Nanobody variants against a Campylobacter concisus ATP-binding cassette protein

The target was an ATP-binding cassette domain-containing protein from Campylobacter concisus.

Target sequence: MVRSSLRELISYPNKNEQNDSEIYKILARVGLNKFKNLDEILDYPKIMSEGEAQRLNFARVYLAKPKFLFLDEATSALDNTSAAKILKNLKSDFKELGVMMITHQRELFELFDEVIDIKSE

Starting nanobody, numbered sequentially along the chain: QVQLVESGGGLVQAGGSLRLSCAASGFTLSSYAMAWFRRAPGKEREFVAAIISRTGRTIYTDSVKGRFTISRDHAKNTVSLQMNSLRPEDTAVYYCARPILPSGSISLWAFNYWGQGTRVTVSA

The predicted pose of the binder on its target:
Amino acid sequence: MVRSSLRELISYPNKNEQNDSEIYKILARVGLNKFKNLDEILDYPKIMSEGEAQRLNFARVYLAKPKFLFLDEATSALDNTSAAKILKNLKSDFKELGVMMITHQRELFELFDEVIDIKSE
Amino acid sequence: QVQLVESGGGLVQAGGSLRLSCAASGFTLSSYAMAWFRRAPGKEREFVAAIISRTGRTIYTDSVKGRFTISRDHAKNTVSLQMNSLRPEDTAVYYCARPILPSGSISLWAFNYWGQGTRVTVSA
């Protein structure tokens, strides 16, 4: 059980050093703009749908600015259109980010430079 | 402080073996997915192998399947990469990496913590 503000949850484990405008832009970019109060303390894991929890993880990417992402069924609770939009936004917003994705959503394959079939061999 | 220190690199002839080790400090290794990446001369960094912390599931890029084995040792807080049947194409600097968040209930790993790398050279 984790009670926190959304501001803390997105920034974890780092301190939040972004102003509110930047955080709201990130929330909009990942489709979480329904959450308007960054400082309300809630049990977000209990109140978020699985799809909202997946979108939150992508919001964390925007703050963390990693060099590489590994995604293991990370958009499985999102429809293909929503998943594709998030991935396209990441590609547009982070030109040098490497991404490896394991997914059964075959409609997403066109977004990647290479597709490898890792079905049980 | 999160630190990752790779070791075990060196020069080896094709067909040989090496074992890389990644010593982790500042965190409990078993709580995180861990991965090995490599960067060949003139190329971008590429994924090699990962071990998913709680399930122990391993994932390998196609070119190393059957030849490389990733493992971890909780007591020593280390991740290892056993590399067998080495080929000249495996020549690279190998990096150990840890994501920002523990692997718990999440399926997305943003790799932000990197070691300095260990060089592997495989001669023909």

All structures and outcomes described here were predicted by a model, and none was measured experimentally.

Round 1. The starting nanobody, as the first template, received L108->F in CDR3, where leucine had packed against target residues N57, F58, V61, L69 and L71. The modelled interaction was essentially unchanged, and leucine stayed. Phenylalanine touched the same residues, suggesting that this largely nonpolar pocket accepted either side chain. Elsewhere, binder I59 lost contact with target I102.

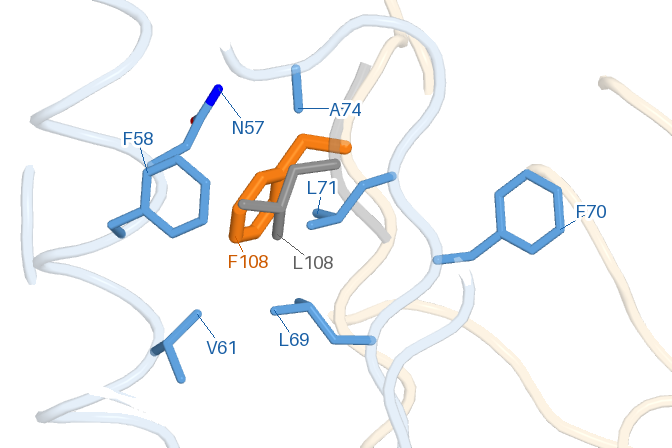
L108->F is shown with the old side chain in gray, the new one in orange, and target residues including N57, F58, V61, L69 and L71 in blue. These views use one predicted model apiece and draw its polar contacts as dashes; a bond that most other predictions lack is treated as absent in the text.

Round 2. Two CDR3 mutations, I106->V and A110->K, were combined. I106 had only grazed target N57, while A110 had rested against target P66. The modelled interaction got weaker, and both were dropped. No reliable binding arrangement emerged. A long, charged lysine may have fitted poorly where alanine had sat, but the two effects were not separated.

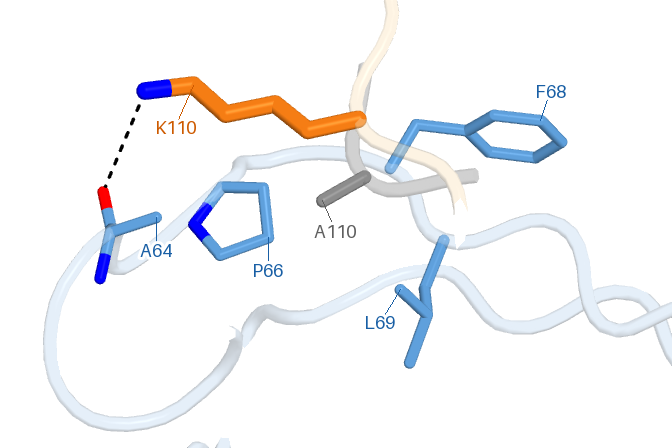
A110->K is shown beside target A64, P66, F68 and L69.

Round 3. W109->R replaced a CDR3 tryptophan that lay against target F70 and D72 and shared a backbone hydrogen bond with F70. This weakened the modelled interaction, so the template kept W109. The variant could not be placed with confidence. Arginine might have paired with D72, but probably could not replace the broad aromatic surface against F70.

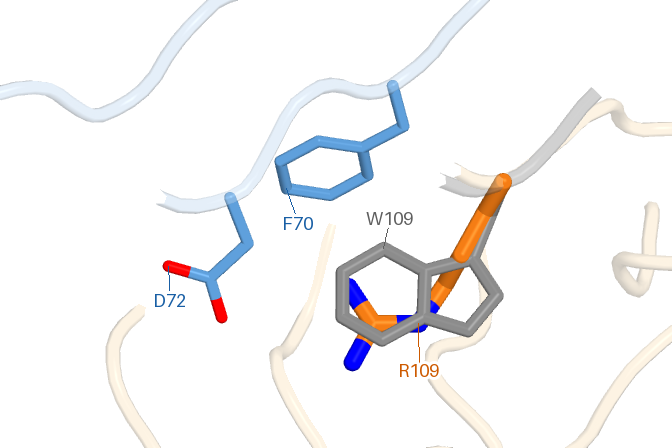
W109->R is shown with target F70 and D72.

Round 4. F111->N changed a CDR3 residue that contacted target F68 and F70 and was hydrogen-bonded to F68, backbone to backbone. The result was a weaker modelled interaction, and F111 was retained. The predicted complex was too uncertain to assign contacts. Small, polar asparagine was presumably a poor partner for these aromatic rings.

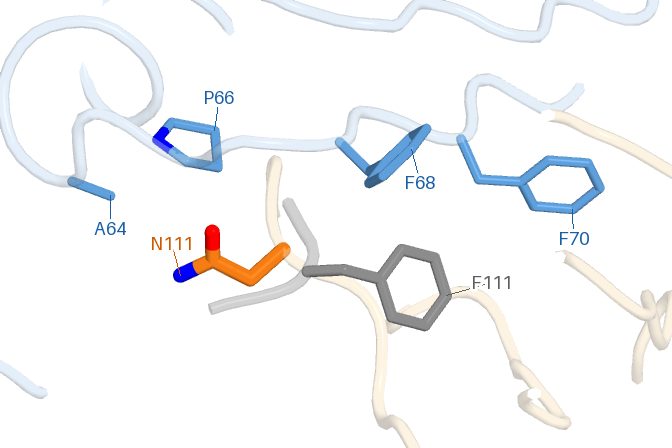
F111->N is shown near target P66, F68 and F70.

Round 5. The CDR3 leucine touching target Y12, P13 and R60 was mutated by L101->F. The modelled interaction held steady, as did the template. Phenylalanine kept P13 and R60 but lost Y12, while binder F47 gained packing against target F68, and binder I106 against target N57. These gains and losses may have balanced.

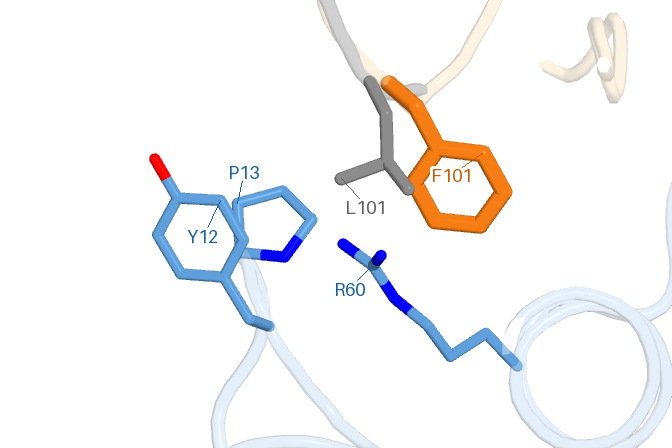
L101->F is shown with target Y12, P13 and R60.

Round 6. I100->R and S107->T were made together in CDR3. I100 had contacted target P13 and A64, and S107 had lain against target D72, hydrogen-bonding to its backbone through both backbone and side chain. The modelled interaction became weaker, and neither mutation was kept. No dependable placement was found. A charge beside nonpolar residues or a branched side chain near D72 could each have been responsible.

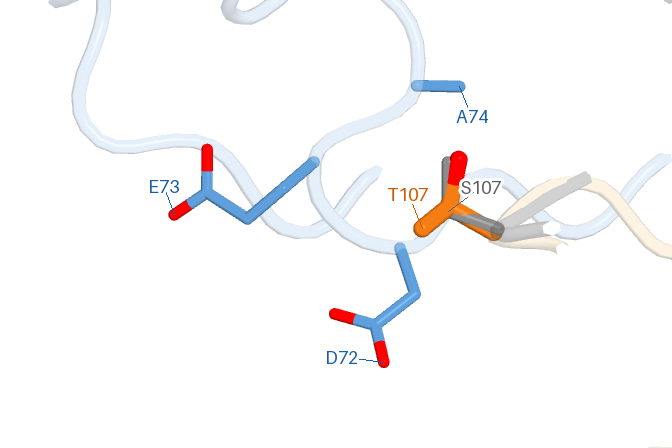
S107->T is shown beside target D72, E73 and A74.

Round 7. L101->I again altered the leucine contacting target Y12, P13 and R60. It made no appreciable difference to the modelled interaction and was not adopted. Isoleucine reached only R60, and binder F47 and F111 lost their packing against target F70. Together with round 5, this suggested that the exact nonpolar shape at position 101 mattered little.

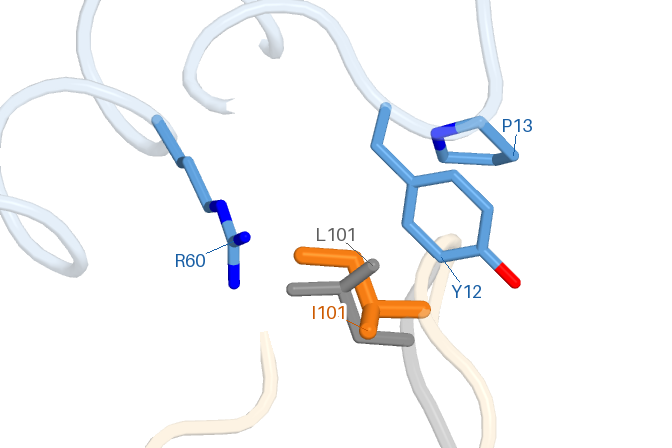
L101->I is shown with target Y12, P13 and R60.

Round 8. I106->N was paired with S107->R. The isoleucine had brushed target N57, and the serine had hydrogen-bonded to the backbone of target D72. The modelled interaction got much stronger, and this variant became the template. N106 still made only marginal contact with N57. R107 kept the backbone-to-backbone bond and formed a salt bridge with D72, while binder I100 lost contact with target A64. Charge pairing may have helped, as may replacing a nonpolar residue that had little to pack against, but neither mutation could be credited alone.

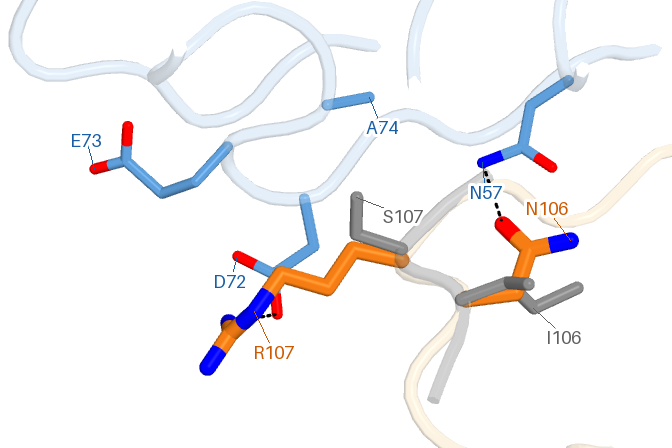
S107->R and I106->N are shown with target N57, D72, E73 and A74.

Round 9. L108->H and A110->H replaced the leucine in the target pocket formed by N57, F58, V61, L69 and L71, and the alanine against target P66. A much weaker modelled interaction followed, and the pair was discarded. The model gave no trustworthy arrangement of the complex. Burying a polar ring in the pocket, crowding P66, or both could have explained the loss.

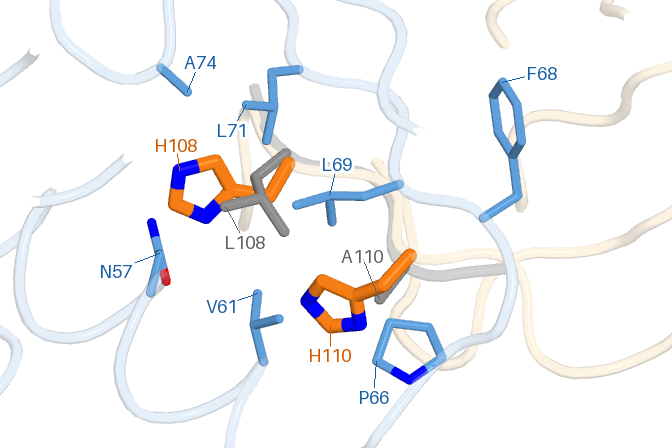
L108->H and A110->H are shown among target N57, V61, P66, L69 and L71.

Round 10. R107->N removed the arginine that formed a salt bridge with target D72. The modelled interaction remained about as strong, and the template kept arginine. Asparagine preserved the backbone pairing and packing, and hydrogen-bonded to the D72 backbone as serine had. The salt bridge therefore seemed dispensable. The gain in round 8 may have come from N106, or from an advantage of arginine and asparagine over serine that the contacts did not reveal.

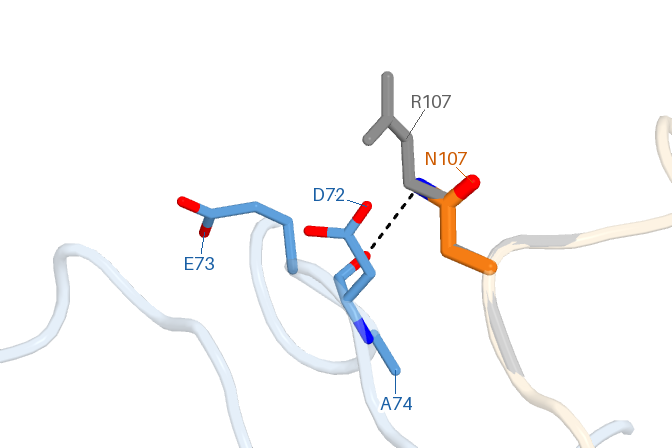
R107->N is shown beside target D72, E73 and A74.

Round 11. In CDR2, R57->I replaced another binder arginine that formed a salt bridge with target D72. The modelled interaction weakened, and R57 stayed. Isoleucine made no consistent contact with the target, probably because it lacked the reach and charge to engage an acidic residue from this position.

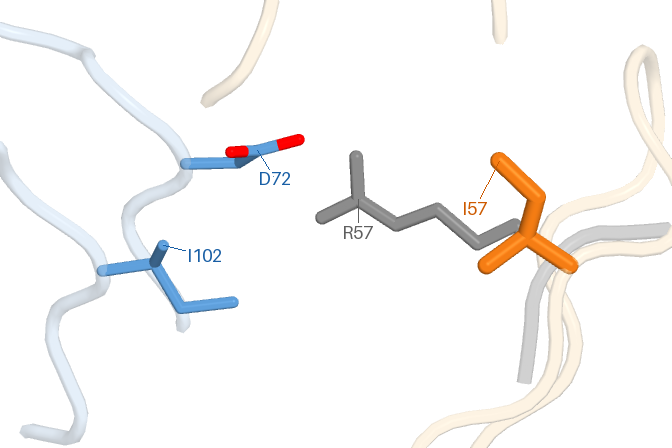
Binder R57->I is shown with target D72 and I102.

Round 12. A50->L in CDR2 was combined with L108->F in CDR3. A50 had made no lasting target contact, whereas L108 had occupied the pocket around target V61 and L69. Together they strengthened the modelled interaction, and both entered the template. L50 reached target F70, F108 kept the pocket contacts, and binder I100 regained target A64. Because L108->F had been neutral in round 1, the added packing against F70 was the likelier cause, although A50->L was not tested alone and the template had since changed.

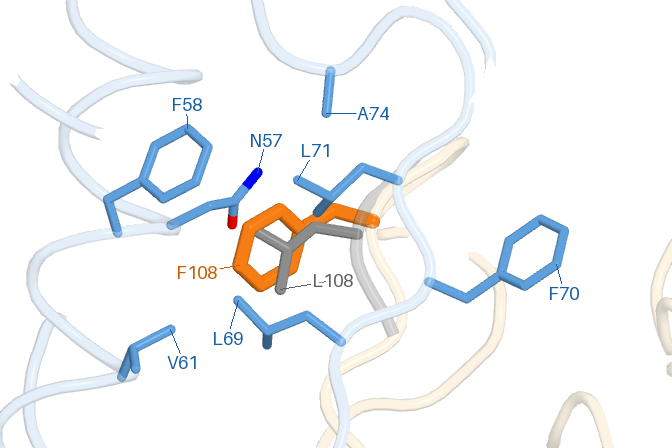
L108->F is shown among target N57, F58, V61, L69 and L71.

Round 13. L50->I and F108->Y altered the leucine against target F70 and the phenylalanine in the target pocket. The modelled interaction came out weaker, leaving the template as it was. I50 still touched F70, while Y108 gained a hydrogen bond to the backbone of target N57 and lost contact with target F58. The hydroxyl may have suited the nonpolar pocket poorly despite that bond, or the branching of isoleucine may have impaired packing.

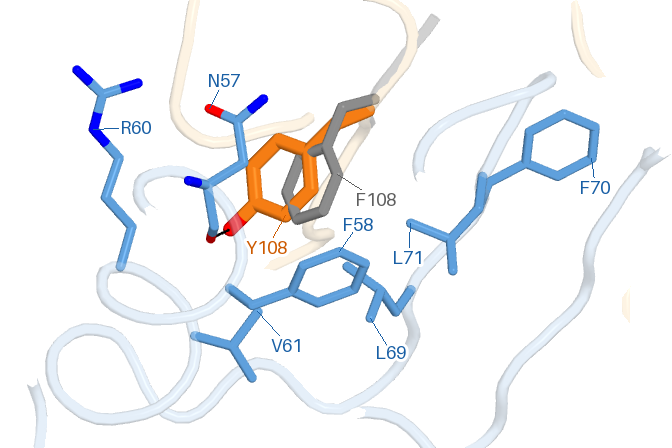
F108->Y is shown among target N57, F58, V61, L69 and L71.

Round 14. N112->V changed a CDR3 asparagine that hydrogen-bonded to the backbone of target A64 and touched target P66. The modelled interaction grew stronger, and valine was carried forward. It gave up the hydrogen bond but packed against both A64 and P66, while binder I100 again lost A64. A compact nonpolar side chain probably matched this small nonpolar patch better.

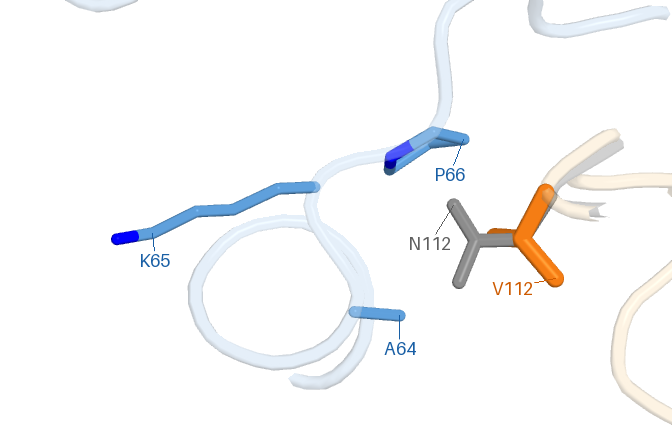
N112->V is shown beside target A64, K65 and P66.

Round 15. V112->W enlarged the side chain lying against target A64 and P66. With it the modelled interaction got weaker, so valine remained. Tryptophan kept both contacts, reached target N14 and hydrogen-bonded to the A64 backbone, and binder I100 gained target Y12. These added contacts did not explain the loss, although the bulky ring may have strained the fit.

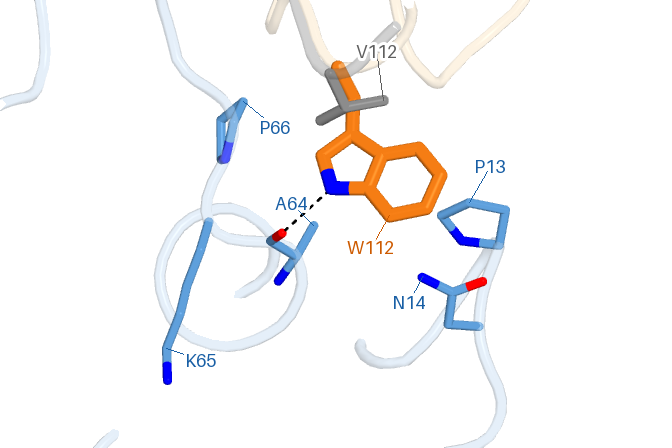
V112->W is shown with target P13, N14, A64, K65 and P66.

The best design was the template from round 14, carrying A50->L, I106->N, S107->R, L108->F and N112->V. Its modelled interaction was much stronger than that of the starting nanobody, and its interface was predicted with confidence.

Final sequence: QVQLVESGGGLVQAGGSLRLSCAASGFTLSSYAMAWFRRAPGKEREFVALIISRTGRTIYTDSVKGRFTISRDHAKNTVSLQMNSLRPEDTAVYYCARPILPSGSNRFWAFVYWGQGTRVTVSA

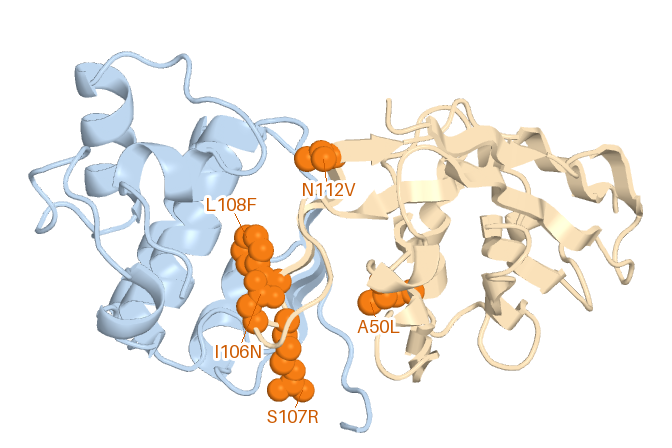
The final complex is shown with the target in pale blue, the binder in pale orange and the side chains that differ from the start as orange spheres.

Overall, the predictions favored a CDR3 running along the target strand from K67 to D72, with backbone hydrogen bonds from binder positions 107, 109 and 111. They favored covering target F68 and F70 with aromatic W109 and F111, supported by framework F37, F47 and W114 and probably by leucine at 50. Binder position 108 suited leucine or phenylalanine, 112 suited compact valine, and 101 accepted each nonpolar residue tried. Near target D72, they preferred binder N106 together with arginine or asparagine at 107. Arginine also outperformed isoleucine at binder position 57, although in the final model it lay against target E121 instead of D72.

The predictions disfavored arginine at binder position 109, asparagine at 111 and tryptophan at 112. On the less certain evidence of paired mutations, they also argued against polar rings at 108, large side chains at 110 and a positive charge at 100.